Scientist: The target is a bacterial retroviral-like aspartic protease.

Target sequence: MLVDGKEIQMGEIFERVRLVGSKGEVEVRALFDSGATYSFVRADVAEQVASVESLPEPMRFATANPNTPVEATKRIVCNFYIDGVRYSDEFLVLDETTEDLIIGAKTMQAWGIKLDLEREKVELTRRDYKLRLL

Starting binder: MEVTFENDLERAFFFRSLNALERGPKDDPEPGLEIVEEIAARFAADDGDEDGEPALEIARRARRLAREYLRHNLGYQ

Co-folded model of the target and the binder:
């Protein structure tokens, strides 16, 4: 399905995001992808903004192409800003991705970030402050 | 068990703690949880010295709540 010459896919939205880390900051186009469990950053972007640290164990991920699984051995921690609102998370470092930054489902869940696919926008919402164990 | 959050940071760090526990060893969760304090420290670093209740204290409370939640539901220590 195309809107304004763009194909709209379920769970994918792009927004401009300002990354801020211990080494600097950069503004990138981020993919918000509810189909990705974790969040990822391309290695060159990561090196600009933060100290790159090794993971205790490699992490492996299924991708949209199941014949080419992806492995991350490194991560950064940095802040990201959407419309001036501050967030923070771990980003797993990938060497060979076309996206500068991918914000995944766990990051969006923690911060109450929702995707409005009709408007092609991220929605920053308040979450309930009360959870009941069942 | 009912978990009540005082603010959005506590909620975020609670879910972040659950995610870290999901990734880590169930019988030794503390190393897996240290990432949460690292995230909180990074979050706070952009504030300078203006906040009376730093994000680290919020993250530590959220980690405690997450451990208690999982102990009730999943048998974590």
């Amino acid at each position: 399905m195309l809107v304004d010459g763009k194909e709209i896919q379920m769970g994918e939205i792009f927004e401009r995001v300002r990354l801020v880390g211990s080494k600097g900051e950069v503004e990138v186009r981020a993919l918000f992808d509810s189909g990705a469990t974790y969040s990822f950053v391309r290695a060159d972007v990561a090196e600009q903004v933060a100290s790159v640290e090794s993971l205790p164990e490699p992490m492996r991920f299924a991708t949209a192409n199941p014949n080419t699984p992806v492995e991350a051995t490194k991560r950064i921690v940095c802040n990201f800003y959407i419309d001036g609102v501050r967030y923070s998370d771990e980003f797993l470092v990938l060497d060979e991705t076309t996206e500068d930054l991918i914000i995944g489902a766990k990051t969006m869940q923690a911060w109450g970030i929702k995707l409005d696919l009709e408007r092609e926008k991220v929605e920053l919402t308040r979450r309930d402050y009360k959870l009941r164990l069942l | 068990m009912e978990v009540t959050f005082e603010n959005d940071l506590e909620r975020a760090f609670f879910f972040r703690s659950l995610n870290a526990l999901e990734r880590g060893p169930k019988d030794d969760p503390e190393p897996g949880l240290e990432i949460v304090e690292e995230i909180a420290a990074r979050f706070a670093a952009d504030d300078g010295d203006e906040d009376g209740e730093p994000a680290l204290e919020i993250a530590r409370r959220a980690r405690r709540l997450a451990r208690e939640y999982l102990r009730h539901n999943l048998g974590y220590q």

Every structure and binding outcome here is a computer prediction, not a measurement.

The first trial changes the binder's arginine 42 to alanine and phenylalanine 43 to tyrosine, both in its second helix. Arg42 lies against the target's Gly21, Val77, Cys78 and Asn79, and Phe43 against Arg86, Tyr87, Ser88 and Trp111. What happens?

Colleague: The pair is predicted to be neutral, so the starting binder remains the working design. Tyr43 keeps the ring's contacts. Ala42 gives up its packing but retains a backbone hydrogen bond to the target's Asn79, suggesting that the long side chain is dispensable.

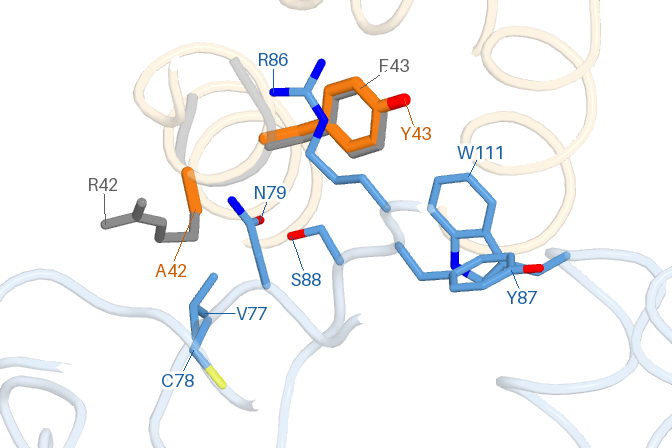
Phenylalanine 43 to tyrosine and arginine 42 to alanine near the target's Asn79 and Trp111, with old side chains gray, new ones orange and target residues blue. Here and below, any dashes link polar atoms that lie close in one sampled model; the text follows the consensus of the predictions, so the two can differ.

Scientist: What about valine 3 to isoleucine, glutamate 38 to threonine and phenylalanine 43 to methionine? Val3 has no stable partner, while Glu38 forms a salt bridge with the target's Arg75 and touches Val77.

Colleague: That is a predicted loss. Ile3 reaches the target's Leu131 and Leu133, but Thr38 drops the salt bridge and Met43 loses Tyr87 and Asn79. A flexible chain may replace the ring poorly, though the substitutions can't be separated.

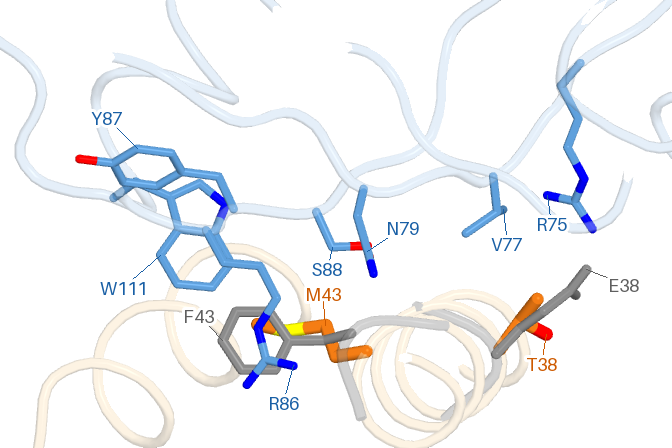
Phenylalanine 43 to methionine and glutamate 38 to threonine, with the target's Arg75, Tyr87 and Trp111.

Scientist: Next come isoleucine 35 to asparagine and aspartate 46 to serine. Ile35, in the second helix, rests on the target's Glu90. Asp46, in the following loop, hydrogen-bonds to Asn79 and Tyr81.

Colleague: They are predicted to diminish binding sharply. Yet Asn35 hydrogen-bonds to Glu90 and Ser46 keeps both partners, so the contacts don't explain it. Losing hydrophobic bulk at 35 or charge at 46 might matter.

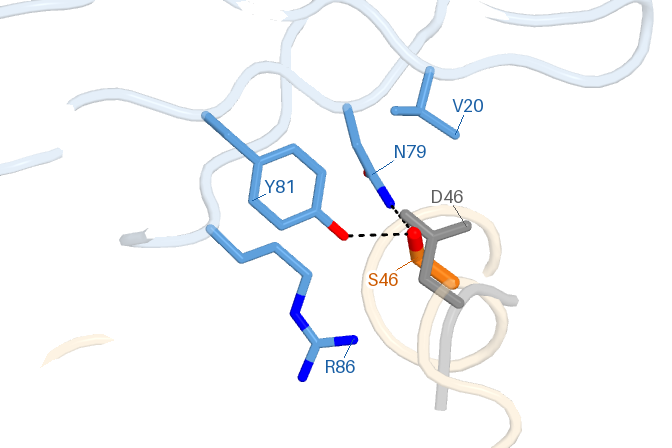
Aspartate 46 to serine beside the target's Asn79 and Tyr81.

Scientist: And leucine 9 to histidine with isoleucine 35 to methionine? Leu9, in the first helix, leans on the target's Trp111.

Colleague: This trial is computed to be unfavorable. His9 still meets Trp111 and Met35 still meets Glu90. The original branched, nonpolar shapes may simply fit better.

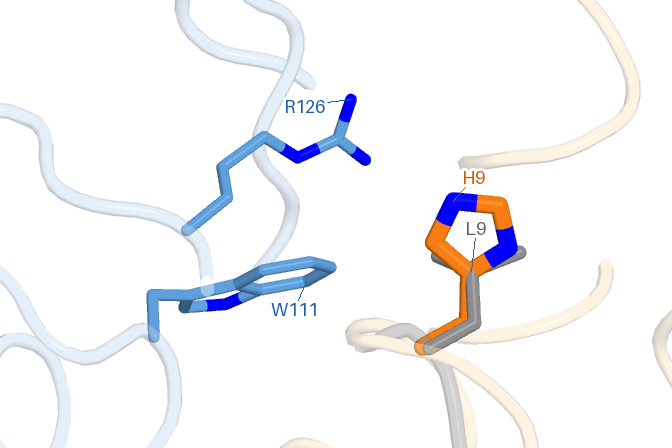
Leucine 9 to histidine near the target's Trp111 and Arg126.

Scientist: Suppose we take leucine 9 to alanine and aspartate 47 to tyrosine. Asp47 is a loop residue paired with the target's Arg86.

Colleague: The combination is predicted to be deleterious. Ala9 only grazes Trp111, and Tyr47 lies against Arg86 without a salt bridge. Either less coverage of the tryptophan or the missing charge could contribute.

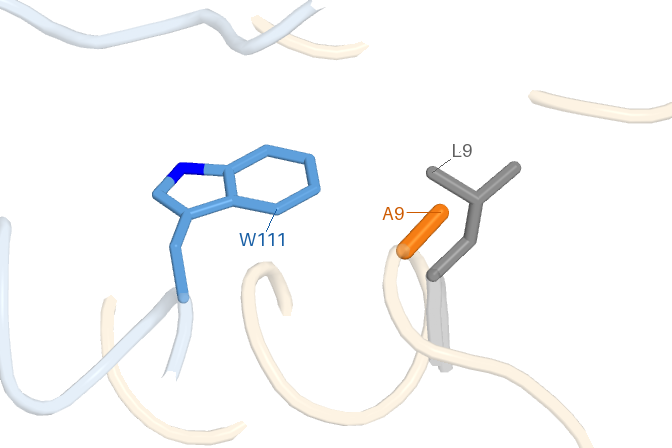
Leucine 9 to alanine beside the target's Trp111.

Scientist: How about threonine 4 to phenylalanine, arginine 11 to tryptophan and arginine 23 to tyrosine? Thr4 has no lasting contact. In the first helix, Arg11 hydrogen-bonds to the target's backbone at Gln109 and Ala110, while Arg23 touches Tyr38 and Met59 and pairs with Glu90.

Colleague: A large predicted loss follows, with no reliable placement of the binder. Aromatic rings probably can't reproduce the arginines' polar interactions, but no single substitution can be blamed.

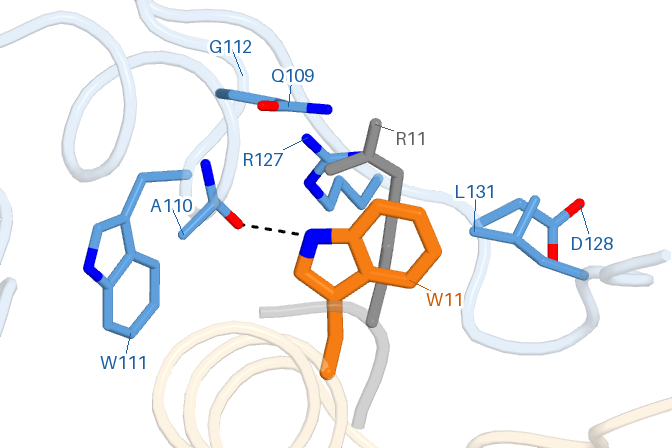
Arginine 11 to tryptophan near the target's Gln109, Ala110 and Trp111.

Scientist: Now asparagine 7 to isoleucine, glutamate 38 to serine and phenylalanine 43 to aspartate. Asn7 has no regular partner, whereas the other two contact the target's Arg75 and Trp111, respectively.

Colleague: These are computed to be strongly unfavorable, and the binding arrangement becomes uncertain. I suspect Asp43, since burying a charge where a ring sat is usually costly.

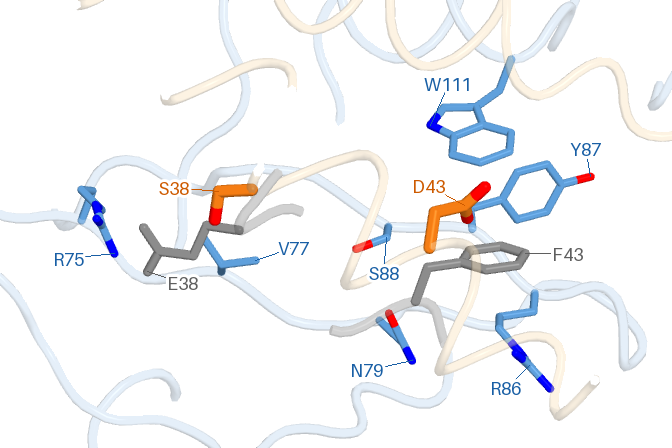
Phenylalanine 43 to aspartate and glutamate 38 to serine, overlaid on the working design's pose near the target's Arg75 and Trp111.

Scientist: What do valine 3 to leucine and alanine 12 to methionine do? Ala12 sits in the first helix against the target's Trp111.

Colleague: They are predicted to diminish binding. Leu3 finds no partner, while Met12 adds the target's Ala110 and Arg126. However, the binder's Phe15 comes off Gln109 and Ala110, and its Arg11 loses the bond to Gln109. The larger side chain may wedge the helix away.

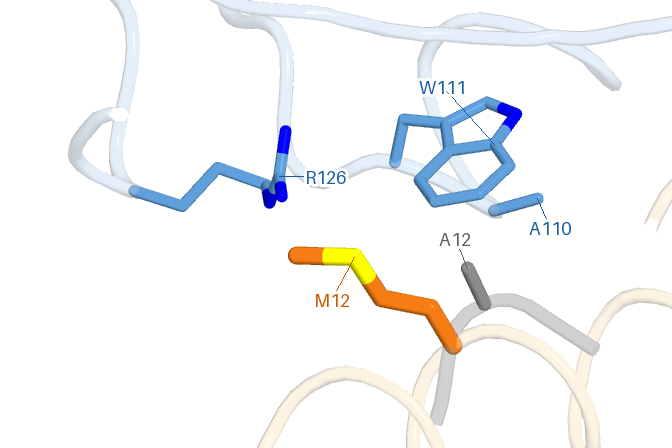
Alanine 12 to methionine among the target's Ala110, Trp111 and Arg126.

Scientist: Then there is phenylalanine 5 to tyrosine, at a loop position without stable contacts, plus arginine 42 to lysine, by the target's Val77 and Asn79.

Colleague: The predicted effect is neutral, and the working design stands. Tyr5 stays unengaged and Lys42 reproduces arginine's contacts. As with alanine, the backbone bond survives, so position 42 seems tolerant.

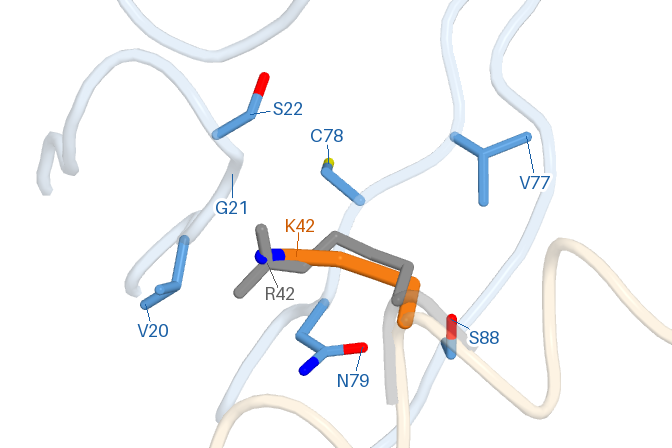
Arginine 42 to lysine beside the target's Gly21, Val77 and Asn79.

Scientist: What if we change glutamate 38 to tyrosine and phenylalanine 43 to isoleucine, altering the partners of the target's Arg75 and its Arg86 to Ser88 strand?

Colleague: That is predicted to be highly deleterious. Tyr38 gains a hydrogen bond to the target's Glu53, but Ile43 keeps only Ser88 and Trp111. The binder's residues 39, 42 and 43 all lose backbone bonds to the target. Hydrophobicity alone at 43 may not seat this helix, though Tyr38 could also shift it.

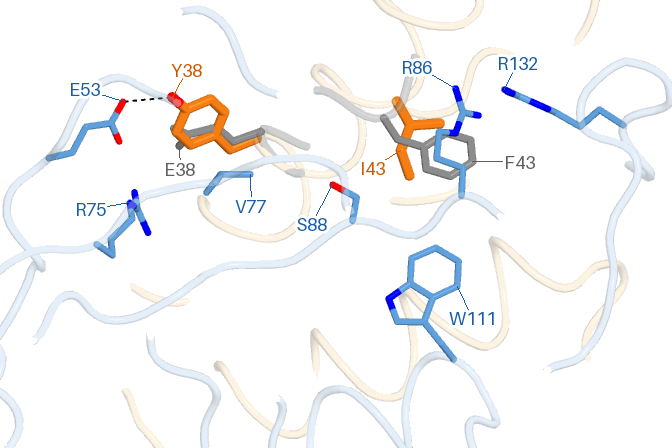
Phenylalanine 43 to isoleucine and glutamate 38 to tyrosine, with the target's Glu53, Ser88 and Trp111.

Scientist: And alanine 12 to tryptophan with phenylalanine 43 to glutamate? Both original residues touch the target's Trp111.

Colleague: The predicted loss is severe, and no dependable complex emerges. Crowding on one side of Trp111 and a charge on the other are both plausible causes.

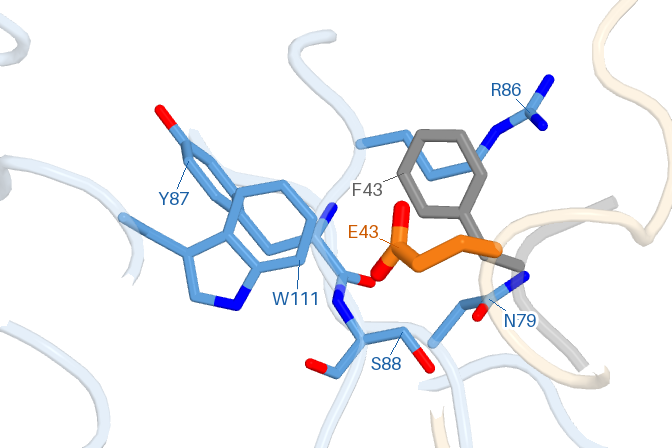
Phenylalanine 43 to glutamate, overlaid on the working design's pose near the target's Tyr87 and Trp111.

Scientist: Consider aspartate 8 to asparagine, glutamate 38 to threonine and phenylalanine 43 to lysine. Asp8, in the first helix, just brushes the target's Arg126, and the others again face Arg75 and Trp111.

Colleague: The set is computed to be very unfavorable, leaving the binder's position unresolved. Position 43 appears to suit neither sign of charge, although other substitutions accompany each attempt.

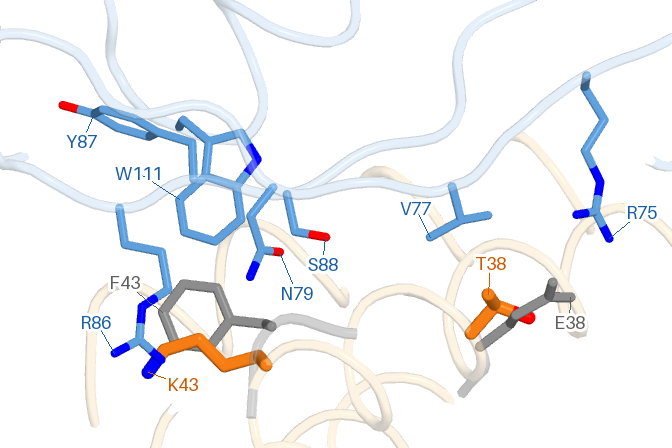
Phenylalanine 43 to lysine and glutamate 38 to threonine, overlaid on the working design's pose near the target's Arg75 and Trp111.

Scientist: What about glutamate 6 to aspartate and phenylalanine 13 to isoleucine? Glu6 has no consistent partner, and Phe13, in the first helix, touches the target's Trp111.

Colleague: They are predicted to be neutral and aren't kept. Neither new residue engages the target, and the binder's Leu9 also leaves Trp111. Its Ala12 gains the target's Ala110 and its Glu2 pairs with Arg132, perhaps compensating. Not every contact with Trp111 looks essential.

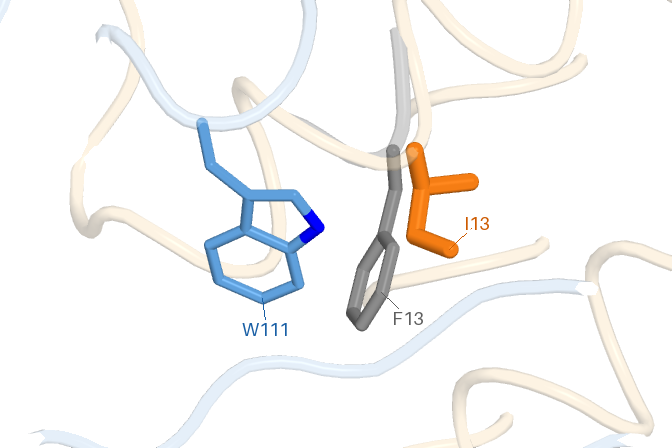
Phenylalanine 13 to isoleucine near the target's Trp111.

Scientist: Next are arginine 16 to glutamine, phenylalanine 43 to tyrosine and glutamate 50 to valine. Arg16, in the first helix, forms a salt bridge with the target's Asp89. Phe43 lies by Trp111, and Glu50 is an unengaged loop residue.

Colleague: Together they are predicted to boost binding, and this becomes the working design. Gln16 hydrogen-bonds to both Asp89 and the target's Ser88 backbone. Tyr43 preserves the ring's contacts, Val50 makes none, and the binder's Asp47 loses its salt bridge. Glutamine's shorter reach may suit this strand edge, but its contribution isn't isolated.

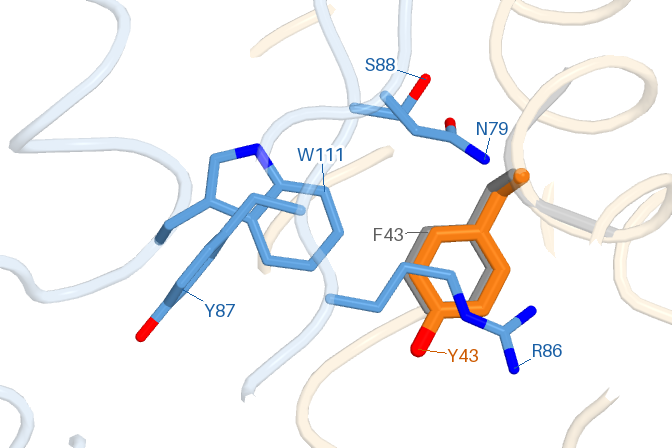
Phenylalanine 43 to tyrosine among the target's Arg86, Tyr87, Ser88 and Trp111.

Scientist: From there, how do methionine 1 to phenylalanine and glutamate 22 to glutamine fare? Met1 packs against the target's Leu133 and shares a backbone hydrogen bond with it. Glu22, in the first helix, pairs with Lys106.

Colleague: Predicted binding is essentially unchanged, so the working design stays. Phe1 keeps only the backbone bond, and Gln22 loses Lys106. The binder's Phe15 gains the target's Leu131 and its Asp47 regains Arg86, which may offset those losses.

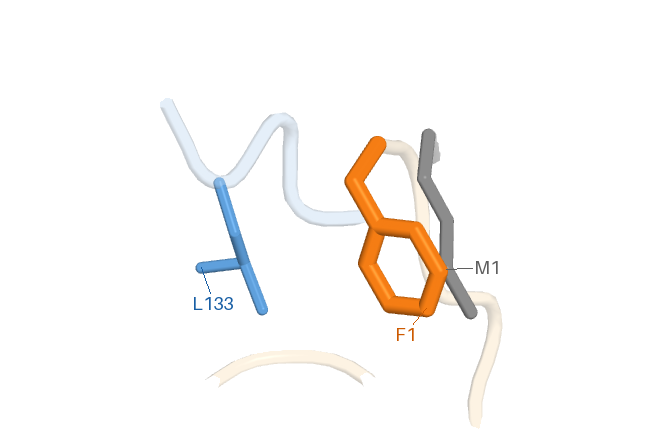
Methionine 1 to phenylalanine beside the target's Leu133.

Scientist: And leucine 9 to arginine, glutamate 22 to glutamine and arginine 23 to glutamine? Their target partners include Trp111, Lys106 and Glu90, respectively.

Colleague: They are predicted to diminish binding greatly, with no trustworthy pose. Gln22 was just tolerated, so suspicion falls on the new charge at 9 or the loss of Arg23.

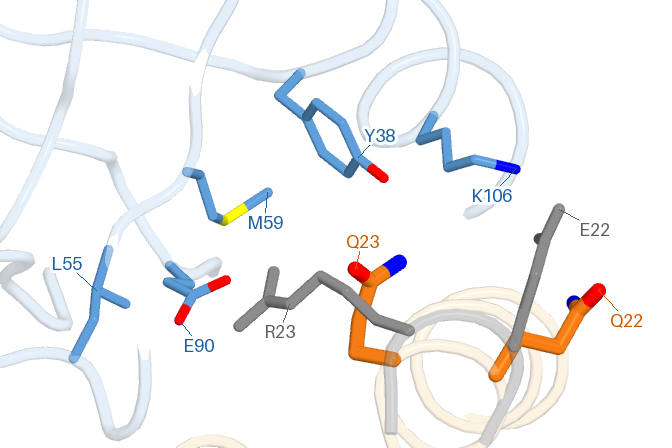
Arginine 23 to glutamine and glutamate 22 to glutamine, overlaid on the working design's pose near the target's Glu90 and Lys106.

Scientist: What of valine 3 to isoleucine with glutamate 38 to alanine? Val3 now bonds to the target's Leu131 backbone and touches Leu133, while Glu38 still pairs with Arg75.

Colleague: The result is computed to be neutral, and neither is retained. Ile3 matches valine's contacts, and Ala38 merely skims the target's Val77. The salt bridge seems expendable, which points toward position 43 in the earlier trials that changed both.

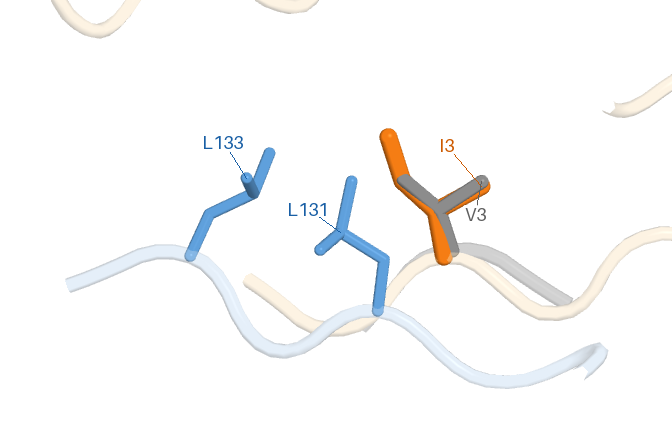
Valine 3 to isoleucine beside the target's Leu131 and Leu133.

Scientist: How about proline 31 to isoleucine and glutamate 38 to glutamine, both in the second helix? Pro31 has no stable target contact, and Glu38 has its bridge to Arg75.

Colleague: The pair is predicted to be beneficial and becomes the working design. Ile31 makes no lasting contact, Gln38 only lightly touches the target's Glu53 and Val77, and the binder's Arg23 ends up near the like-charged Arg75. The contacts don't explain the gain. Replacing proline might steady the helix, or removing a charge near Glu53 might help.

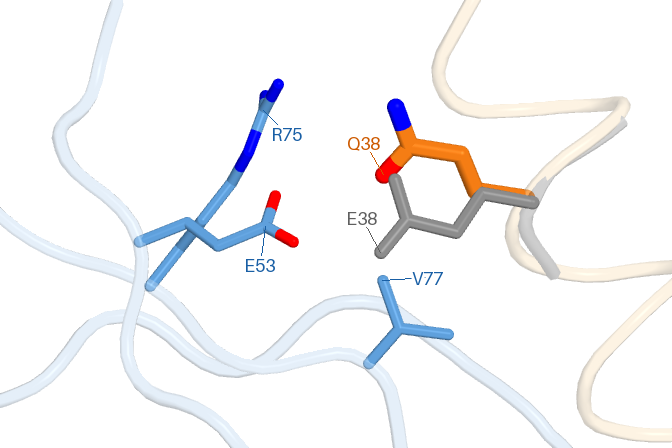
Glutamate 38 to glutamine among the target's Glu53, Arg75 and Val77.

Scientist: Which design comes out best overall?

Colleague: This last one, carrying Gln16, Ile31, Gln38, Tyr43 and Val50. It is a predicted gain over the start, with a confidently modelled interface.

Final binder: MEVTFENDLERAFFFQSLNALERGPKDDPEIGLEIVEQIAARYAADDGDVDGEPALEIARRARRLAREYLRHNLGYQ

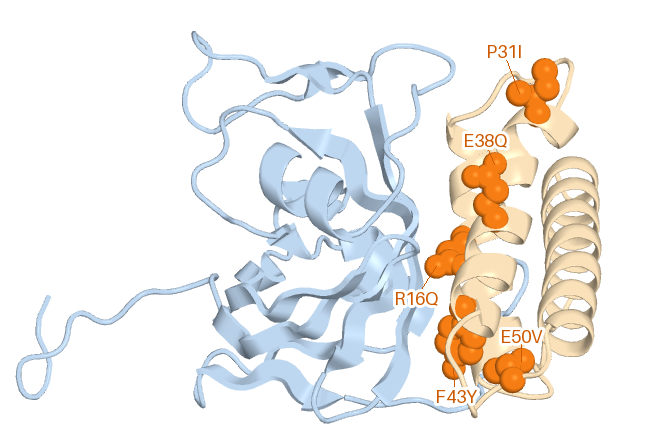
The final complex, with the target pale blue, the binder pale orange and side chains that differ from the start as orange spheres.

Scientist: So what does this target want from a binder?

Colleague: The predictions favor two helices flanking its Trp111. The second needs an aromatic ring at 43, with Ile35 and Ile39 packing along the target's strands and Asp46 bonding to Asn79 and Tyr81. The first is best served by leucine at 9, a small residue at 12, Phe15 against the target's Gln109 and Ala110, and arginines at 11 and 23. Glutamine at 16 and 38 belongs to the favored combinations. Position 42 tolerates alanine or lysine, and the salt bridges from 22 and 38 appear optional.

Because substitutions come in groups, the warnings are inferences: avoid charged or nonaromatic residues at 43, bulk at 12, and replacing Leu9, Ile35 or those two arginines. New contacts alone don't guarantee better predicted binding, especially when backbone hydrogen bonds are lost in exchange.